# Designing a minibinder against a Spirochaetota SPOR domain-containing protein

Target sequence: MKKLVLFLLTLLMLTPLYAGKKKESYSIPDALTQEIKAWPKDQLEYLASVYLELGKQFYTLASEKKKGSEKYQKDSKACFFYAIQVYPIGPSALEAKKILKENWEIIIP

Starting binder sequence: SEEEEEDDEIRRFMMELTEELARAMIAERRSKGSPSAPLDFDAIQERVIRENPKKYRKIQRFFREQQQ

Modelled complex:
């Protein structure tokens, strides 16, 4: 239960100024990409797992909304892409790929 | 609408706290001086929560209301 609350807090990977862009970019910021290149596997997997859980939270919120579901769906997809980009071979990325495929027919090789 | 504004705010706060978490991980790695030094993820998370109490409380309240 304590981790559930902490889990709900795990979300700041969009680069700051850029929330206003309407393009379909699901890429983590270039600055973060450079920083994480040297990270050990456990740190990469941790961050990827944070994005996976965030994506699931947005997914649940999207399914519970009568209005505004589309914004939560976009955020959910973006987070799953982020999990994959952070650590593509880890268990969180594999689950994110499965979710994207099953729910939106999005295939990430 | 007020509901739409609350949703936008919650989405923003959730995204912002994750960025703070990633930045805290970067800062912790740099302070340790060894690229292989382990990180205490629970401690880093607790620090981010402690440093962002208003965002954290709003998110908690939002999800608590979803459960009720």

Every structure here is a computed model, and every outcome is a prediction drawn from the modelled interface, not a measurement.

## The start of the binder's first helix

If Glu2 to Ala goes into the starting binder, is the complex more or less stable?

Prediction: More stable. Neither side chain makes a lasting contact with the target, and although the binder settles into a different position, the contacts do not explain the gain. This variant becomes the reference, the design on which further substitutions are made and judged.

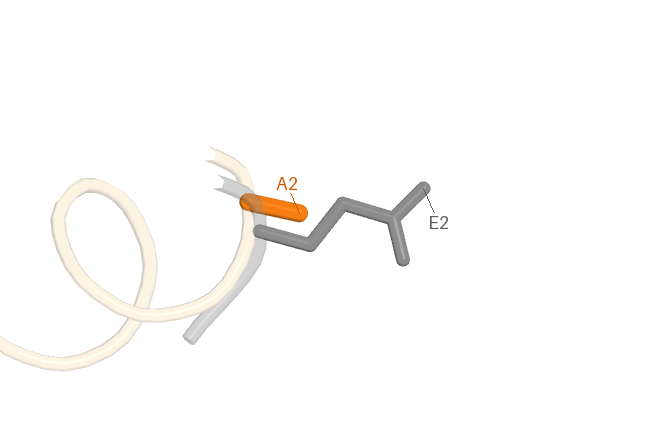
Glu2 to Ala, with the old side chain gray and the new one orange; target residues, blue in close-ups, are too distant to appear here. These views use one predicted model apiece and draw its polar contacts as dashes; the text follows the consensus of the predictions, so the two can differ.

Does Arg11 to Gln strengthen the binder's hold on the target?

Prediction: No, binding gets much weaker. Arg11 lies against the target's Phe58, Lys71 and Tyr72 and forms a salt bridge with its Asp75. With glutamine, the binder cannot be placed reliably. A shorter, neutral side chain cannot form that bridge, which probably outweighs any relief from the like charge of target Lys71.

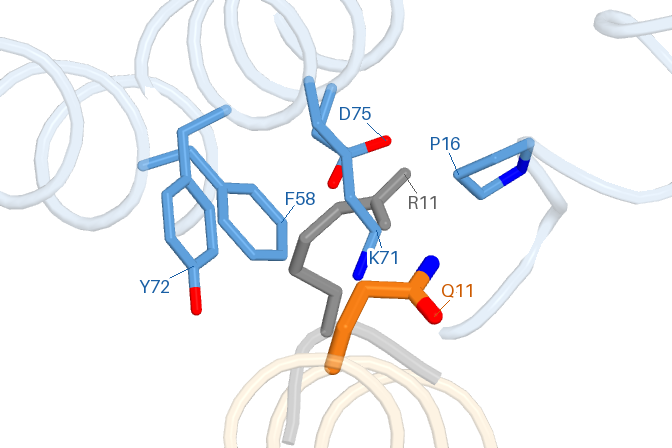
Arg11 to Gln, with target Pro16, Phe58, Lys71, Tyr72 and Asp75.

## Around the target's Tyr46

Suppose the binder carries Phe41 to Met. Does it become a poorer binder?

Prediction: Yes, a far poorer one. Phe41 rests on the target's Gln43 and Tyr46, while methionine keeps only Tyr46. The binder shifts, picking up contacts with the target's Leu11, Leu12 and Met13, but its Met25 loses packing on target Gln43 and its Arg29 loses a hydrogen bond there. The rigid ring may help brace these neighbors.

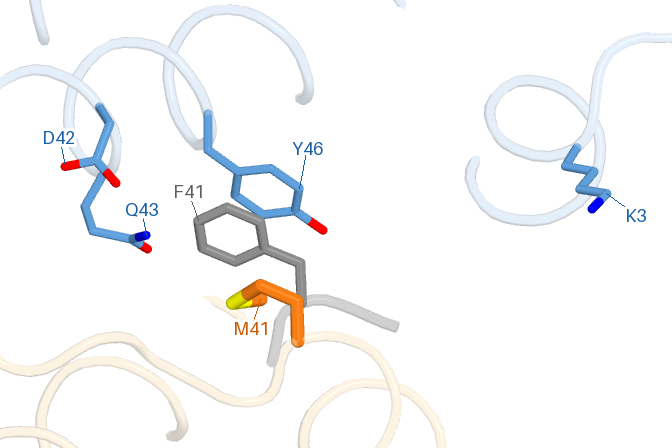
Phe41 to Met, with target Lys3, Asp42, Gln43 and Tyr46.

Is Gln45 to Ile a neutral change as far as binding goes?

Prediction: No, it is strongly detrimental. In the reference, Gln45 only grazes the target's Tyr46, yet isoleucine leaves no dependable model of the complex. So light a contact does not explain so large a loss.

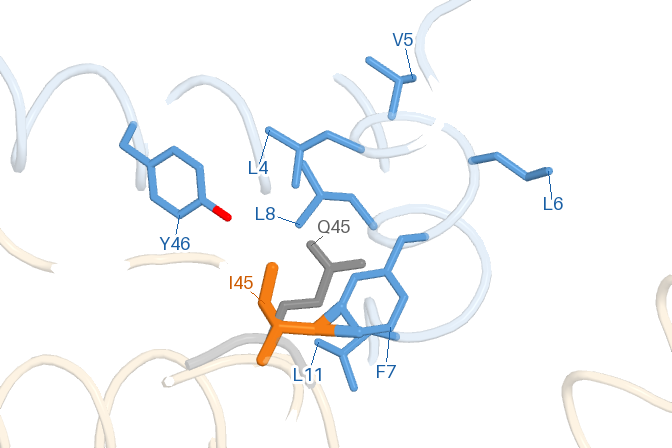
Gln45 to Ile, with target Tyr46 and N-terminal residues including Leu4, Phe7 and Leu11.

Are Leu21 to Val, Asp42 to Leu and Gln45 to Leu, taken together, bad news for binding?

Prediction: Yes, binding suffers badly. Leu21 sits against the target's Tyr46 and Val50, which the shorter valine scarcely reaches, and the binder moves. Binder position 42 has no steady contact before or after, and position 45 still just brushes Tyr46. Lost packing at 21 is a plausible cause, though the three effects cannot be separated.

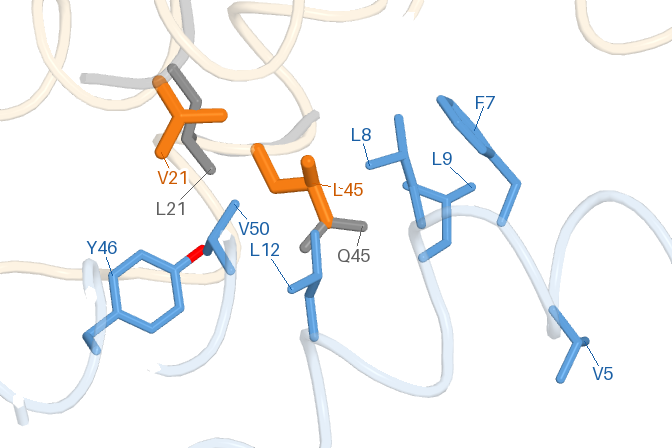
Gln45 to Leu and Leu21 to Val, with target residues including Phe7, Leu8, Tyr46 and Val50.

## Along the binder's first and second helices

With Arg11 to Tyr in the binder, is the complex more or less stable?

Prediction: Much less stable. No trustworthy bound arrangement emerges. A ring might seem a good match for the target's Phe58 and Tyr72, but tyrosine, like glutamine, cannot replace arginine's salt bridge to target Asp75, and it may also fit the space poorly.

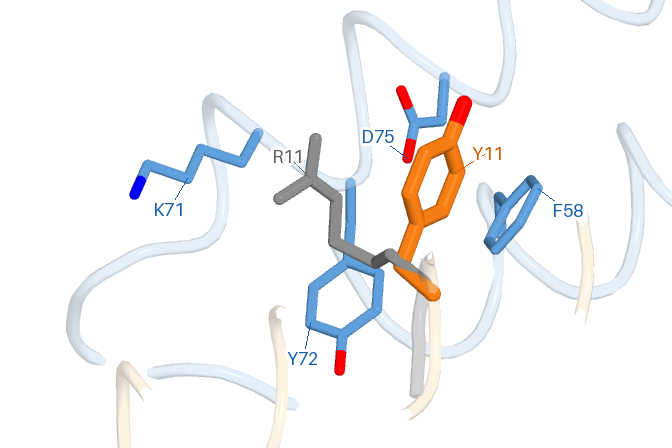
Arg11 to Tyr, laid onto the reference pose, with target Phe58, Lys71, Tyr72 and Asp75.

Do Phe41 to Leu and Gln45 to Arg together tighten the binder's grip?

Prediction: No, it loosens greatly. Arg45 turns a faint contact into a hydrogen bond with the target's Tyr46, but Leu41 keeps only Tyr46 and loses target Gln43. As the binder shifts, its Arg29 gains target Pro40, while its Leu21 and Met25 lose target Val50 and Gln43, respectively. The resemblance to the Met41 variant points to the missing ring, without isolating it.

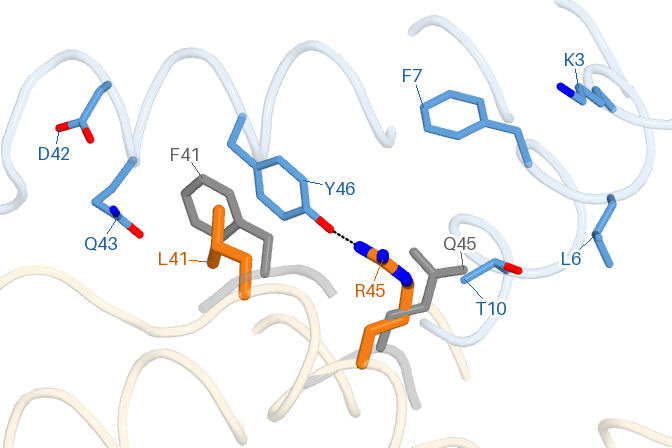
Gln45 to Arg and Phe41 to Leu, with target residues including Asp42, Gln43 and Tyr46.

Suppose Thr18 to Val and Gln45 to Lys are both present. Is this a poorer binder?

Prediction: No, a better one. Thr18 contacts the target's Tyr51 and Leu54, and valine keeps both while adding its Val50. Trading a hydroxyl for a methyl preserves the branched shape and plausibly suits this nonpolar patch. Lys45 skims target Tyr46 as glutamine does, and binder Phe41 now also meets target Asp42. Neither substitution can take sole credit, and both enter the reference.

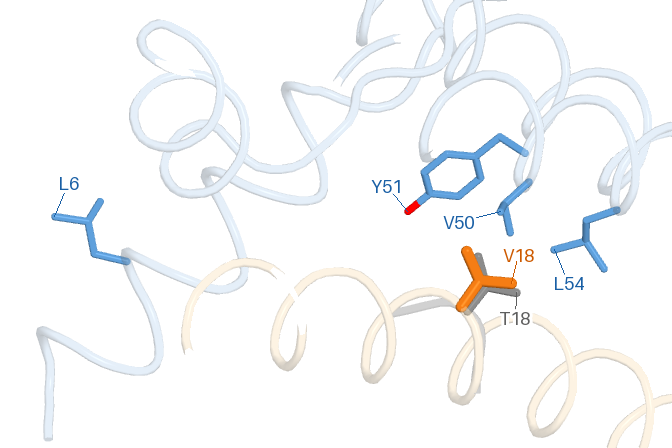
Thr18 to Val, with target Leu6, Val50, Tyr51 and Leu54.

## The binder's loop and third helix

Is the pair Glu28 to Asp and Gly33 to Pro neutral for binding?

Prediction: No, it is highly detrimental. Neither position contacts the target steadily, before or after. Yet the binder shifts, and its Ala37 loses a backbone hydrogen bond to target Gln43 while its Arg29 gains target Pro40. The harm may be indirect: aspartate favors helices less than glutamate, and proline restricts a loop that glycine leaves flexible.

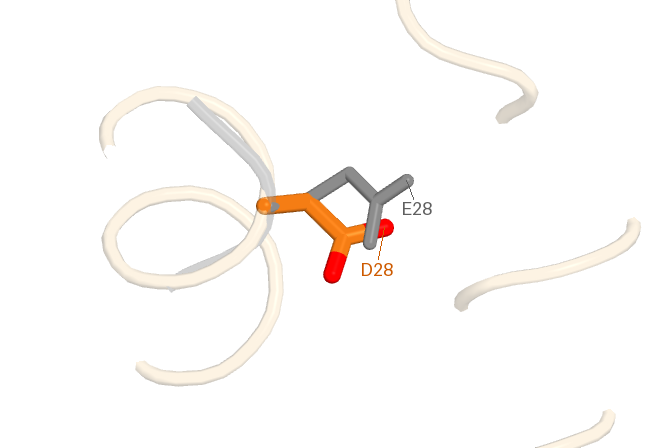
Glu28 to Asp, with the old binder laid onto the new pose and no target residue near enough to draw.

Is it bad news for binding to combine Glu5 to Lys, Lys32 to Ala and Phe63 to Leu?

Prediction: No, it is good news, and binding rises. Phe63 leans on the target's Leu61, whereas leucine reaches both that residue and target Gln57, perhaps fitting more snugly. Binder positions 5 and 32 remain without steady contacts.

Farther away, binder Met25 gains target Leu47 and a backbone hydrogen bond to target Gln43, and binder Arg29 gains target Pro40. In exchange, binder Leu21 leaves target Tyr46, and binder Ala37 and Leu39 leave Gln43. The benefit belongs to the group, and all three substitutions join the reference.

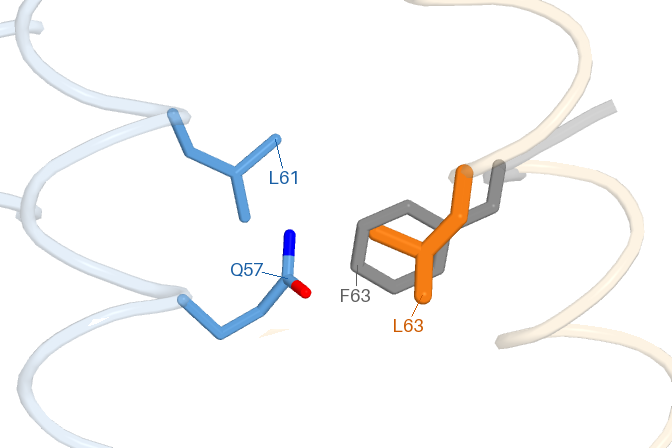
Phe63 to Leu, with target Gln57 and Leu61.

## The charged patch and the nonpolar surface beside it

If Asp7 to Asn goes into the binder, does the complex gain or lose stability?

Prediction: It is about equally stable. Asparagine gives up the salt bridge to the target's Lys65 but keeps the hydrogen bond and packing with its Tyr72. Binder Gln66 gains a hydrogen bond to Lys65, which may compensate. The reference keeps Asp7.

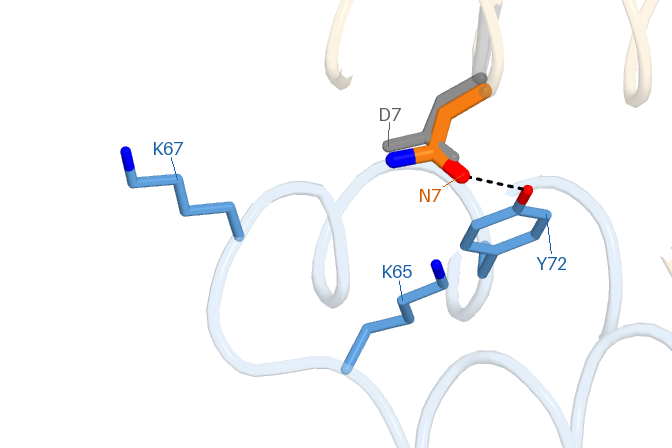
Asp7 to Asn, with target Lys65, Lys67 and Tyr72.

Do Glu3 to Ile, Leu21 to Ala and Leu63 to Arg together strengthen binding?

Prediction: No, it becomes far weaker. In the reference, Glu3 pairs with target Lys65, Leu21 touches target Val50, and Leu63 meets target Gln57 and Leu61. The variant's placement is too uncertain to read contacts from. Removing a charge pair, shrinking a packing side chain and putting a charge beside a leucine could each contribute.

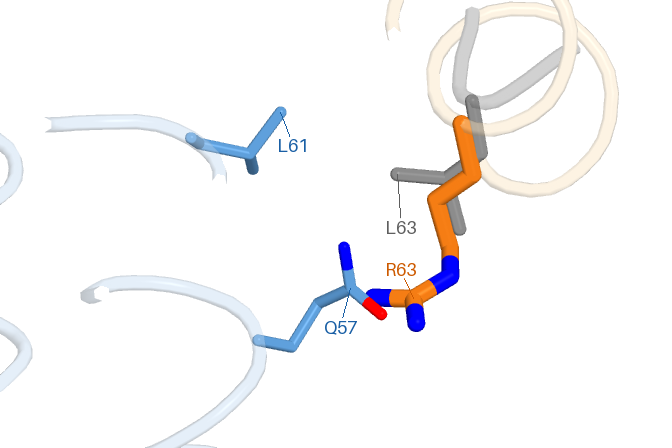
Leu63 to Arg, laid onto the reference pose, with target Gln57 and Leu61.

Suppose Arg11 to Ile comes with Met15 to Asp. Does that make a poorer binder?

Prediction: Yes, a much poorer one, with no convincing bound position. Isoleucine cannot reproduce arginine's bridge to target Asp75. Met15 nestles against the target's Phe58, Cys79 and Tyr82, where burying aspartate's charge would probably be costly. Either substitution could be responsible.

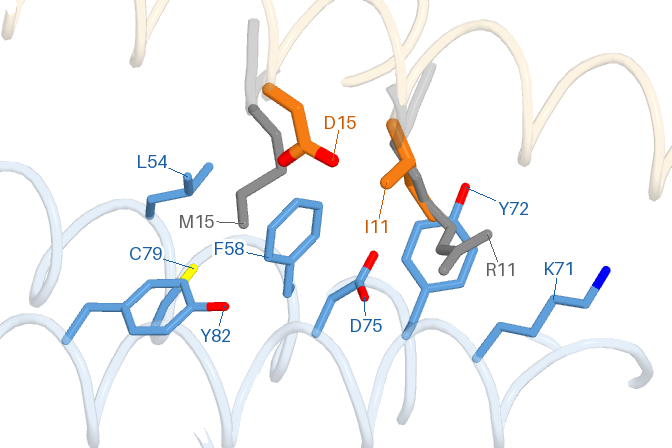
Arg11 to Ile and Met15 to Asp, laid onto the reference pose, with target residues including Phe58, Asp75, Cys79 and Tyr82.

Are Arg11 to Lys, Arg29 to Val and Phe41 to Trp neutral as a set?

Prediction: No, they are severely detrimental, and the complex cannot be modelled with confidence. Lysine keeps the charge at 11 but lacks arginine's flat, multiply hydrogen-bonding tip. Valine is probably too short to replace Arg29 against the target's Trp39, Pro40 and Gln43, and its side chain cannot hydrogen-bond. Tryptophan may crowd the site Phe41 fills beside target Asp42, Gln43 and Tyr46. Whether lysine alone would serve remains open.

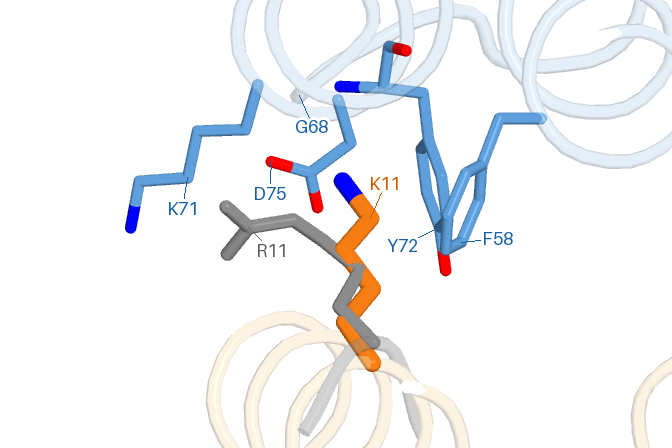
Arg11 to Lys, laid onto the reference pose, with target Phe58, Gly68, Lys71, Tyr72 and Asp75.

Do Glu3 to Ser, Glu4 to Val and Met14 to Glu together spell trouble for binding?

Prediction: Yes, binding falls sharply, and no reliable arrangement is found. Glu3 and Glu4 form salt bridges with the target's Lys65 and Lys71, which neither replacement can do. Met14 covers the target's Leu54, Gln57, Phe58 and Leu61, a mostly nonpolar surface that probably disfavors glutamate. The blame cannot be divided among them.

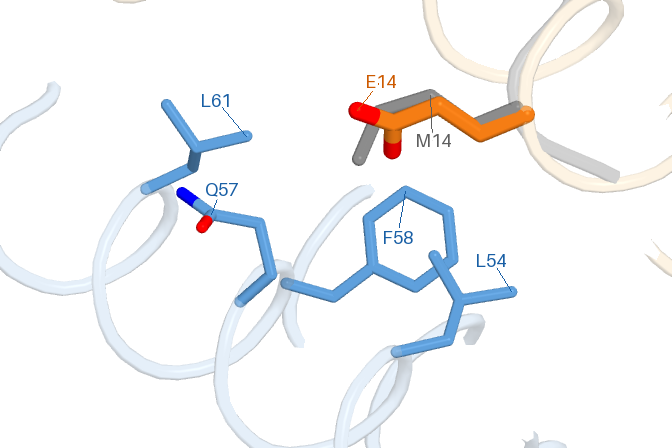
Met14 to Glu, laid onto the reference pose, with target Leu54, Gln57, Phe58 and Leu61.

With Asp7 to Glu in place, is the complex more or less stable?

Prediction: About equally stable. Glutamate preserves the salt bridge to target Lys65, along with the hydrogen bond and packing on target Tyr72. Taken with the asparagine variant, this suggests some freedom in length and charge while the Tyr72 contacts hold. Asp7 stays in the reference.

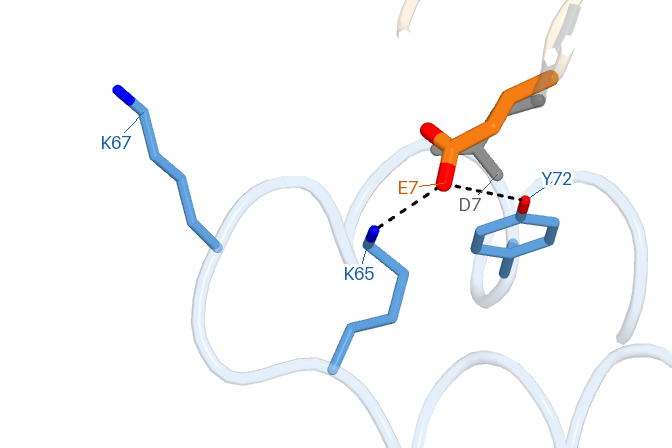
Asp7 to Glu, with target Lys65, Lys67 and Tyr72.

Do Glu3 to His, Met14 to Tyr and Lys45 to Arg give the binder a firmer hold?

Prediction: No, a much weaker one. His3 loses the bridge to target Lys65. Tyr14 keeps the target's Leu54 and Phe58 but loses its Gln57 and Leu61, and Arg45, like lysine, only grazes target Tyr46. Binder Arg11 adds packing on target Asp75, but the binder's Met15, Met25 and Arg29 lose the target's Phe58, Leu47 and Trp39, respectively. A stiff ring at 14 may unseat the helix, though it is not tested alone.

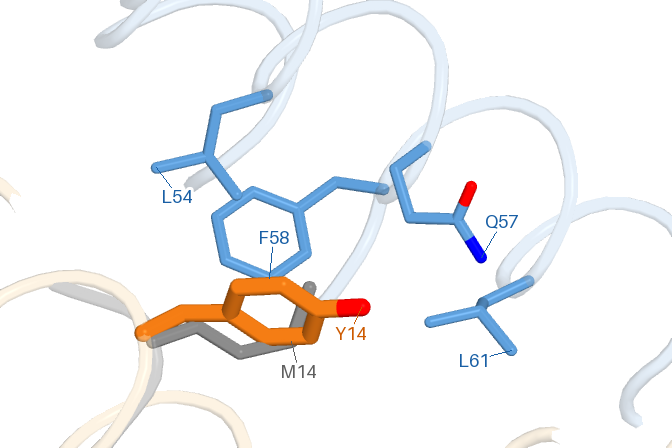
Met14 to Tyr, with target Leu54, Gln57, Phe58 and Leu61.

## The whole interface

The best design carries Glu2 to Ala, Glu5 to Lys, Thr18 to Val, Lys32 to Ala, Gln45 to Lys and Phe63 to Leu. It is predicted to bind far better than the starting binder, through a confidently modelled interface.

Final sequence: SAEEKEDDEIRRFMMELVEELARAMIAERRSAGSPSAPLDFDAIKERVIRENPKKYRKIQRFLREQQQ

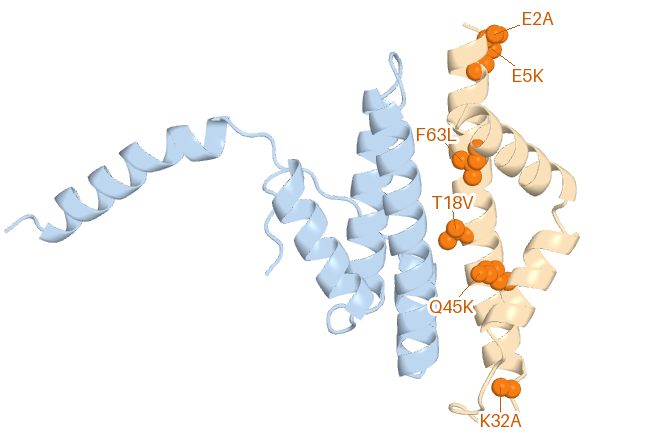
The final complex, with the target pale blue, the binder pale orange, and side chains that differ from the start as orange spheres.

What does this target want from a binder? The predictions favor a long first helix with a charged start and a nonpolar middle. Acidic residues at binder positions 3, 4, 7 and 8 face the target's Lys65 and Lys71, although 7 also accepts asparagine. The binder's Met14, Met15, Val18, Leu21 and Met25 supply nonpolar packing, its Arg29 and Arg30 reach target Gln43 and Glu35, and its Phe62 and Leu63 cover target Leu61. Support for most of these comes from modelled contacts or grouped substitutions.

Single substitutions argue most directly for arginine at 11, which combines packing with a salt bridge to target Asp75, and phenylalanine at 41, which spans target Gln43 and Tyr46. They also favor alanine at 2 and disfavor isoleucine at 45, for reasons the contacts leave unclear. More tentatively, the predictions advise against acids at 14 or 15, tyrosine at 14, smaller side chains at 21, and aspartate at 28 combined with proline at 33.